Target, a DUF507 domain-containing protein from Campylobacterota: MRLRLPHAPYVANKIAIDLFNAPFVKLTSGIEPVAKIAQEVLEEELKKEAALDEHVREIIEENEEEIEFNLADTRELFKLIKKRLAPEYGVILDFEDKYNDMAHKILKRLYEEDLILYDVPDNKVKNVIFDAIMNYIKSYDEIEDVVLEKISHYKKKLIPGTEEFELVFQRMFEDELRRRGMLQ

Starting nanobody, numbered sequentially along the chain: QWQLVESGGGLVQAGGSLRLSCTASGFTFSSFTMGWYRQTAGNEREWVALIYRSGSTNYADSVKGRFTISRDNAKNTVYLQMNSLKPEDTAVYYCTATNINIGTLVLTSYWGQGTPVTVSS

Predicted structure:
């Protein structure tokens, strides 16, 4: 499972909270500017991969007849083309390496902006950021399941895809994040 | 044998416009996805815009609404119209051409030498 672009604000808030709570780190201007920088970096990186995915889709669409003549597996072909193009977009495909790189970029930006102080090795602080990202990704399916179970007991039937469903889902999702200490 | 020759770069005031051109030779231009990347000193190359064989386009968020990529297959030329330029757009701009052969999965990727663009305040 990978981090999705709409979730960048939630992950950014968790990163900032976890850095604030780390005993070897001091935040010079509090949580809010740290979360802003983390969100910017996460969104920049996720948009590079979205552009790569779009390019791969265009290649497949442009070659549908050839793919059909060769009886090629479109899903495997997508992966192979994406692997070949990823370096040109600066996209890392390995799951852990991708988010480790994002964590490093976030720390670099926080240091450059004078938002963070520490006297331990960089990697120890970077790992707080990396673990925040990985813990969010690990927790997403569990949080979603909890919210969907609560919606199933809602006093009226909510239909997926409707505006009312999405508003209730969003509210309950954010409430669950707060309960877990992942949102202020 | 192949060539990508960029032109149209230079110095421009913030709020101004430039039109970059890239003329290709030595390969079948209409079979390639064409694009523009940019690079500032000490940083990685950054994707700017792509135009596919179909004519569909895609843009980096930082340039959407300000930049327009287009292609003229008859002239083997791709263009980047850059409007409302900002100092942050200062970079060397590279023309790119990409093709992948579906049967072999061989990637062909050509890069021009780059054309500098400077946007002053």
């Amino acid at each position: 499972m990978r981090l999705r672009l709409p979730h960048a604000p939630y992950v950014a808030n968790k990163i900032a909270i976890d850095l604030f709570n780390a005993p070897f780190v001091k935040l010079t201007s509090g949580i809010e500017p740290v979360a802003k920088i983390a969100q910017e970096v996460l969104e920049e990186e996720l948009k590079k991969e979205a552009a790569l995915d779009e390019h791969v889709r265009e290649i497949i669409e442009e070659n549908e007849e050839e793919i059909e003549f060769n009886l090629a597996d479109t899903r495997e072909l997508f992966k192979l083309i994406k692997k070949r193009l990823a370096p040109e977009y600066g996209v890392i495909l390995d799951f852990e390496d991708k988010y480790n790189d994002m964590a490093h970029k976030i720390l670099k930006r926080l240091y450059e902006e004078d938002l963070i102080l520490y006297d331990v090795p960089d990697n120890k602080v970077k790992n707080v950021i990396f673990d925040a990202i990985m813990n969010y990704i690990k927790s997403y399916d569990e949080i979603e399941d909890v919210v969907l179970e609560k919606i199933s007991h809602y006093k009226k039937k909510l239909i997926p895809g409707t505006e009312e469903f999405e508003l209730v889902f969003q509210r309950m999702f954010e409430d669950e994040l707060r309960r877990r200490g992942m949102l202020q | 044998q192949w060539q990508l020759v960029e032109s149209g770069g230079g110095l421009v005031q913030a709020g101004g416009s430039l039109r970059l051109s890239c003329t290709a030779s030595g390969f079948t231009f209409s079979s390639f996805t064409m694009g523009w990347y940019r690079q500032t000193a000490g940083n990685e190359r950054e994707w700017v815009a792509l135009i596919y064989r179909s004519g569909s386009t895609n843009y980096a968020d930082s340039v959407k609404g300000r930049f327009t990529i287009s292609r003229d297959n008859a002239k083997n030329t791709v263009y980047l119209q850059m409007n409302s330029l900002k100092p942050e757009d200062t970079a060397v701009y590279y023309c790119t051409a990409t093709n992948i052969n579906i049967g072999t999965l061989v990637l062909t990727s050509y890069w021009g030498q780059g054309t500098p663009v400077t946007v002053s305040s």

All structures and binding changes described here were predicted by computation, not observed in experiments.

## L50→V

The binder's L50, in CDR2, rested against target H55 and Y89. The short version for L50→V: likely worse binding, by prediction. The mutant could not be placed reliably, but the shorter valine may have fallen short of those rings. The starting sequence remained the working design.

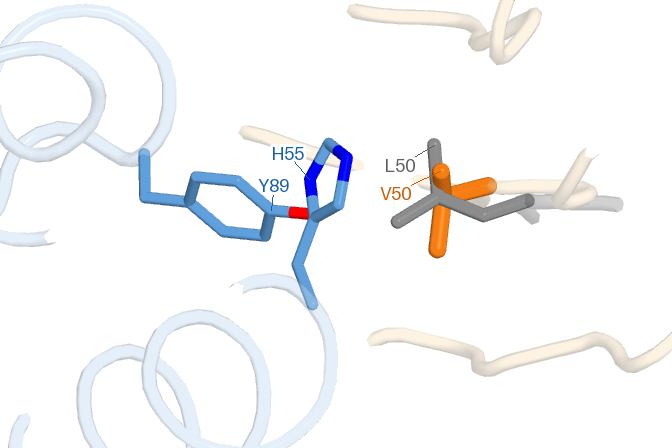
L50→V beside target H55 and Y89, with the old side chain in gray, the new one in orange and target residues in blue. Here and below, any dashes link polar atoms that lie close in one sampled model; the text counts only contacts that most of the models share.

## S56→D

S56, in CDR2, only grazed target E58. The binder bearing S56→D was predicted to engage the target less tightly than the working design did. No dependable pose emerged, though repulsion between aspartate and E58 was a plausible cause. The mutation was dropped.

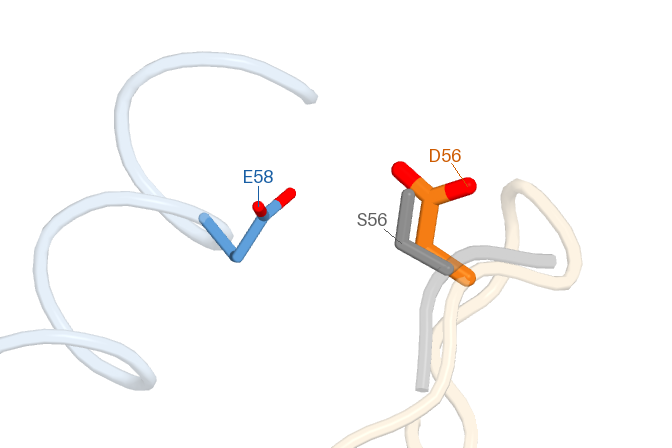
S56→D beside target E58.

## I102→L

I102, in CDR3, lay against target N63 and E66. Following I102→L, the target was expected to be bound less well than by the working design. The new contacts were uncertain. Since leucine matches isoleucine in size, the position of the branch probably mattered. I102 stayed.

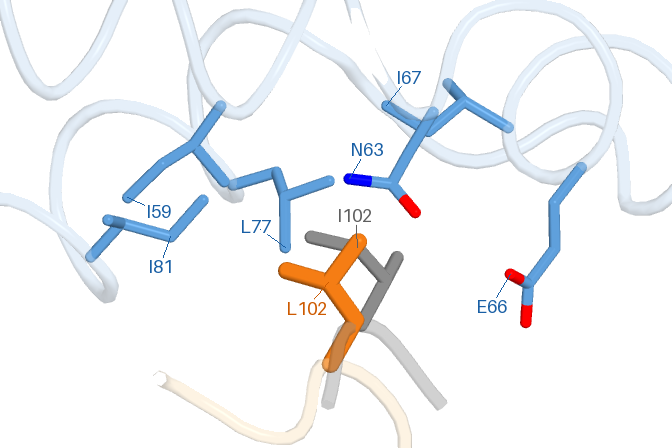
I102→L with target I59, N63, E66, I67, L77 and I81.

## I100→F

I100, in CDR3, sat on target I59 and I81. With I100→F, the binder was predicted to bind the target more readily. Phenylalanine met the same residues, and its larger ring presumably covered this hydrophobic patch more fully. Elsewhere, binder E44 came near the like-charged target D101. The mutant became the working design.

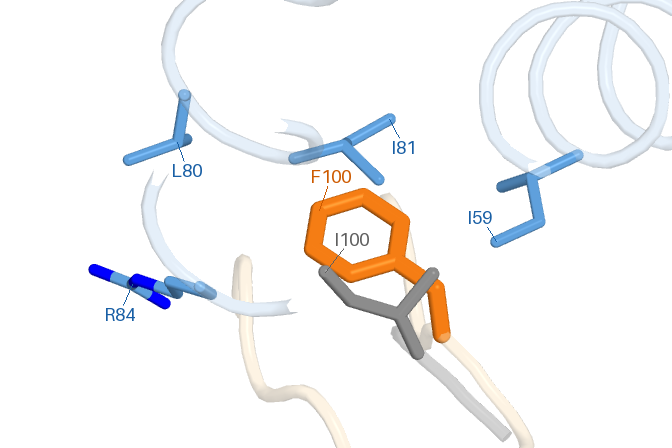
I100→F with target I59, L80, I81 and R84.

## I102→N and G103→K

In CDR3, I102 now touched target N63, E66, I67 and L77, while G103 brushed E66. The short version for I102→N with G103→K: far worse predicted binding. No trustworthy pose was found. Asparagine may have given up hydrophobic contact, or lysine may have strained a loop that needed glycine's flexibility, but the effects could not be separated. Neither mutation was kept.

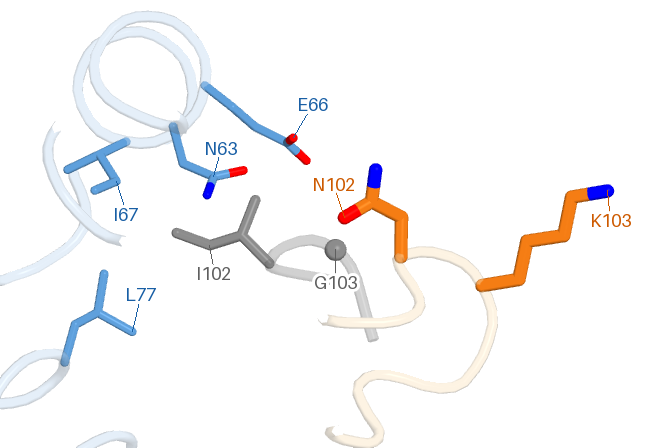
I102→N and G103→K laid onto the earlier design's pose, with target N63, E66, I67 and L77.

## T33→A and Y52→S

T33 in CDR1 touched target H55, and Y52 in CDR2 lay across H55 and E58. The binder bearing T33→A and Y52→S was modelled as engaging the target far less tightly than the working design did. Its placement was unresolved. Both side chains shrank, which probably left H55 poorly covered, although neither could be blamed alone. Both mutations were discarded.

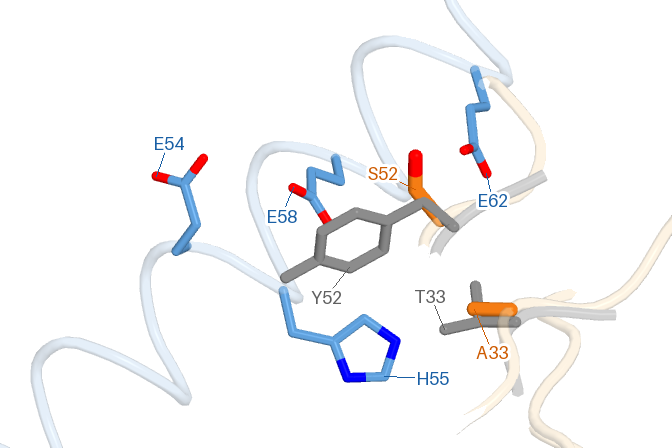
T33→A and Y52→S with target E54, H55, E58 and E62.

## S56→R

The binder's S56 still made only glancing contact with target E58. Following S56→R, the target was predicted to be bound better than by the working design. Arginine formed salt bridges with target E58 and E61. Together with the aspartate result, this suggested that the acidic helix face rewarded a positive charge able to reach it. R56 joined F100 in the working design.

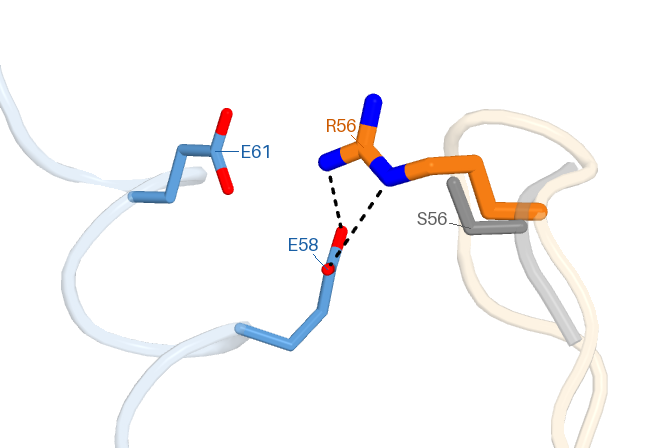
S56→R with target E58 and E61.

## L105→W

L105, in CDR3, leaned on target L80. With L105→W, the binder was expected to bind the target less readily. Tryptophan spread over target L77, L80 and I81, but the backbone of binder R53 lost its hydrogen bond to target E62. The bulky ring may have shifted the binder at a cost greater than the added contact was worth. L105 was retained.

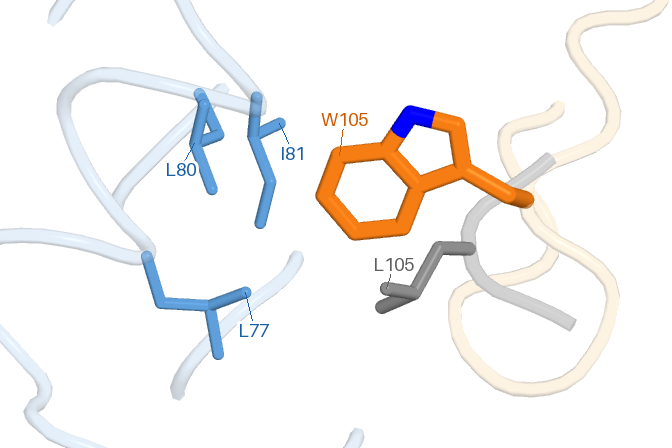
L105→W with target L77, L80 and I81.

## R53→T

R53, in CDR2, lay against target E62, holding it through a salt bridge and a hydrogen bond from the binder's backbone. The short version for R53→T: a prediction of worse binding. Threonine still touched E62 and hydrogen-bonded to it, but the salt bridge was gone, so the loss of positive charge was the likely cause. The mutant was set aside.

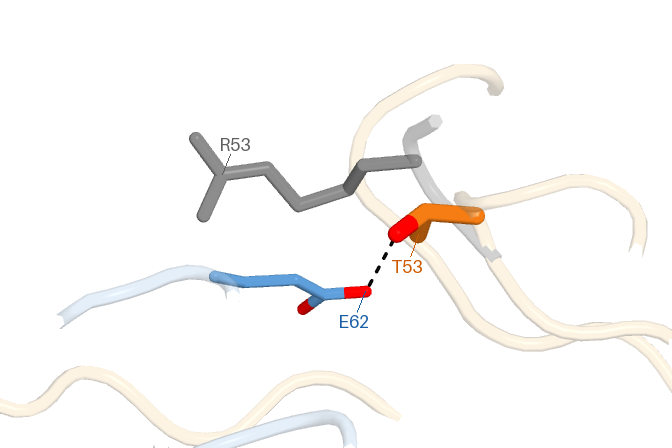
R53→T beside target E62.

## S54→E and F100→I

S54 in CDR2 skimmed target E58, and F100 in CDR3 covered target I59 and I81. The binder bearing S54→E and F100→I was computed to engage the target far less tightly than the working design did. There was no reliable structure to inspect. Isoleucine had already fared worse than phenylalanine at position 100, and a glutamate near E58 may have added repulsion, though S54→E was never tried alone. The working design was unchanged.

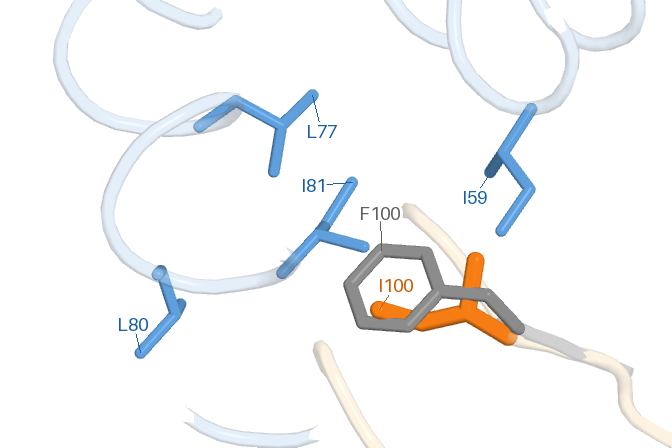
F100→I with target I59, L77, L80 and I81.

## T33→H

The binder's T33 was by now in only faint contact with target H55 and E62. Following T33→H, the target was expected to be bound about as well as by the working design. Histidine hydrogen-bonded to both residues and pressed against them and against target E58 and I59. Meanwhile, binder R53 lost its backbone hydrogen bond to E62, which may have offset the gains. The mutation was not adopted.

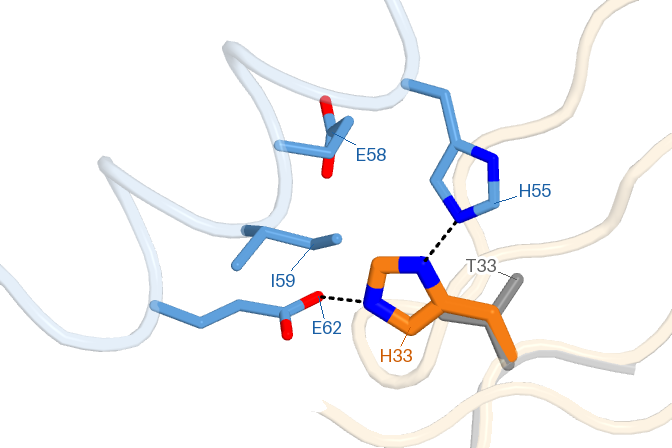
T33→H with target H55, E58, I59 and E62.

## T33→D and R53→K

Binder T33 lightly touched target H55 and E62, while binder R53 met E62 through close contact, a salt bridge and a backbone hydrogen bond. With T33→D and R53→K, the binder was predicted to bind the target more readily.

D33 hydrogen-bonded to H55 but sat near the like charge of E62. K53 rested on E62 without either of arginine's polar bonds. The bond to H55 may have helped, yet the contacts did not clearly explain the gain, and neither mutation could take the credit alone. Both entered the working design.

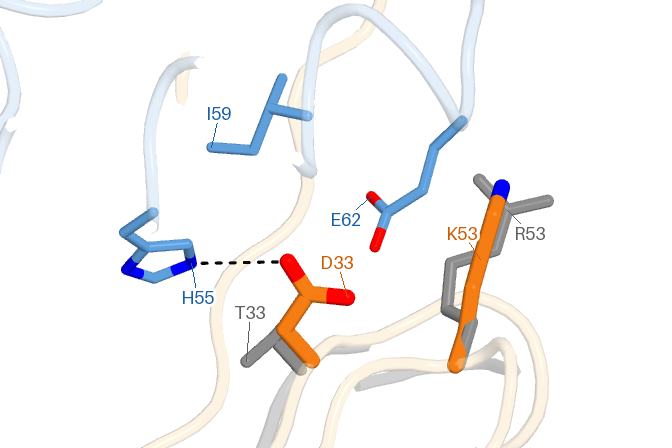
T33→D and R53→K with target H55, I59 and E62.

## K53→R and L107→V

K53 in CDR2 touched target E62, and L107 in CDR3 lay against target R84 and L85. The short version for K53→R with L107→V: likely no change in computed binding.

Arginine regained the salt bridge with E62 and hydrogen-bonded to that residue's backbone. Valine kept leucine's partners and added target I81, while binder I102 lost touch with target N63. The mutations could each have been neutral or could have cancelled out. The working design kept K53 and L107.

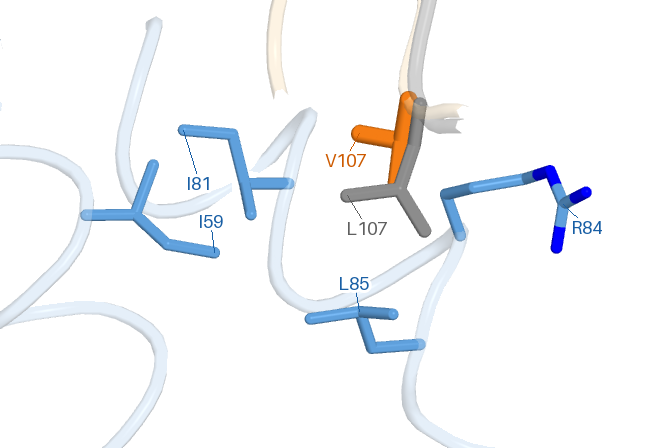
L107→V with target I59, I81, R84 and L85.

## L50→F

At this stage the binder's L50 contacted target H55. The binder bearing L50→F was predicted to engage the target about as tightly as the working design did. Phenylalanine also sat on H55 and found no new partner. Given the valine result, the position seemed to need leucine's reach while gaining nothing from further bulk. L50 stayed.

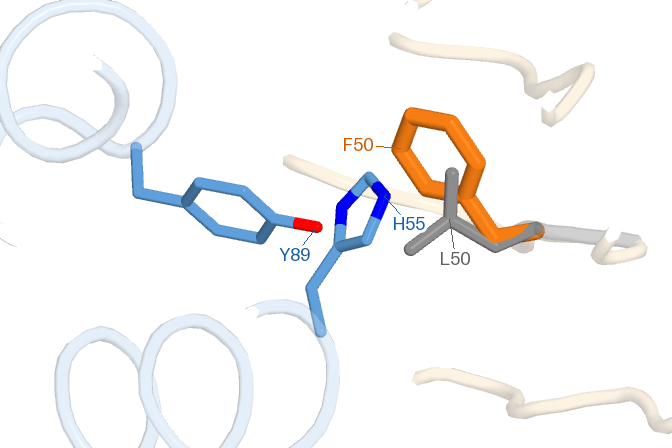
L50→F with target H55 and Y89.

## Y52→L

Y52, in CDR2, still lay across target H55 and E58. Following Y52→L, the target was expected to be bound far less well than by the working design. Leucine touched the same residues, while binder R56 settled against E58 and binder T98 lost contact with H55. These small shifts did not readily account for so large a drop. Tyrosine's broad, flat ring may have supplied a fit that leucine could not, consistent with the earlier mutant containing Y52→S. Y52 was retained.

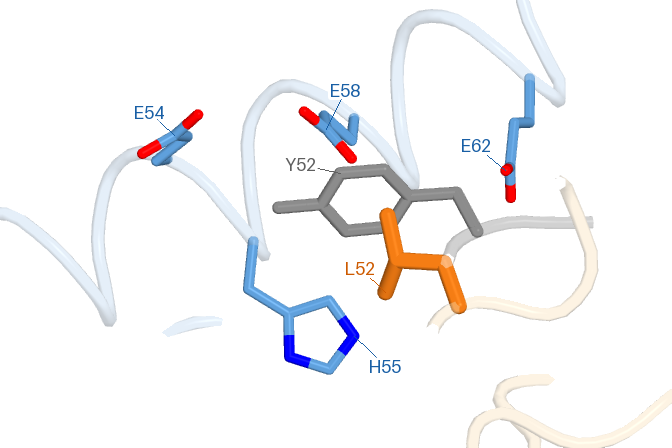
Y52→L with target E54, H55, E58 and E62.

## The resulting design

The best design of the series carried T33→D, R53→K, S56→R and I100→F. It was predicted to bind far better than the starting nanobody, and its interface was modelled with moderate confidence.

Its sequence: QWQLVESGGGLVQAGGSLRLSCTASGFTFSSFDMGWYRQTAGNEREWVALIYKSGRTNYADSVKGRFTISRDNAKNTVYLQMNSLKPEDTAVYYCTATNFNIGTLVLTSYWGQGTPVTVSS

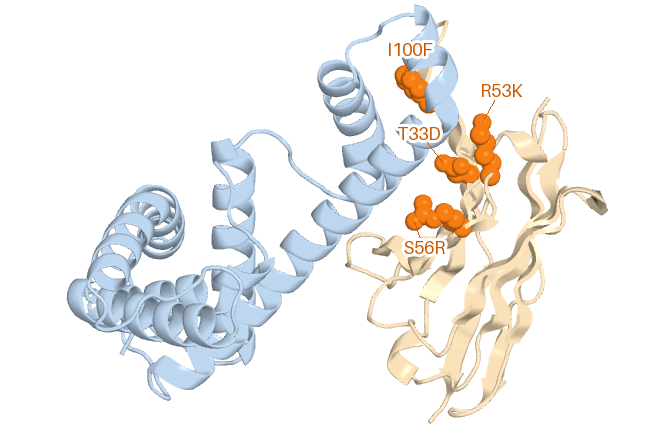
The whole final complex, with the target in pale blue, the binder in pale orange and the side chains that differ from the start as orange spheres.

## What the target wanted

Along the target helix bearing H55, E58, E61 and E62, the predictions favored close coverage of the histidine and positive charge facing the glutamates. On the binder, that meant tyrosine at 52, leucine or phenylalanine at 50, arginine at 56, and lysine or arginine at 53. Binder T98 also touched H55, and D33 hydrogen-bonded to it, although aspartate's benefit was seen only together with R53→K.

For CDR3, the predictions favored hydrophobic side chains of particular shapes: F100 on target I59 and I81, I102 on target N63, E66 and I67, and L105 on target L80. Binder L107 covered target R84 and L85, with valine tolerated there alongside K53→R. Other modelled contacts went untested, including those of binder Y37, S109 and W111 with target E88, binder W47 with target A51 and Y89, and binder E44 and D61 with target lysines.

The predictions argued against an acid at binder position 56, valine at 50, threonine at 53, leucine at 52 or 102, and tryptophan at 105. A33, S52, E54, N102 and K103 were disfavored only within double mutants. Extra contacts alone were no assurance of better predicted binding, since W105 and H33 each touched more of the target without improving the design.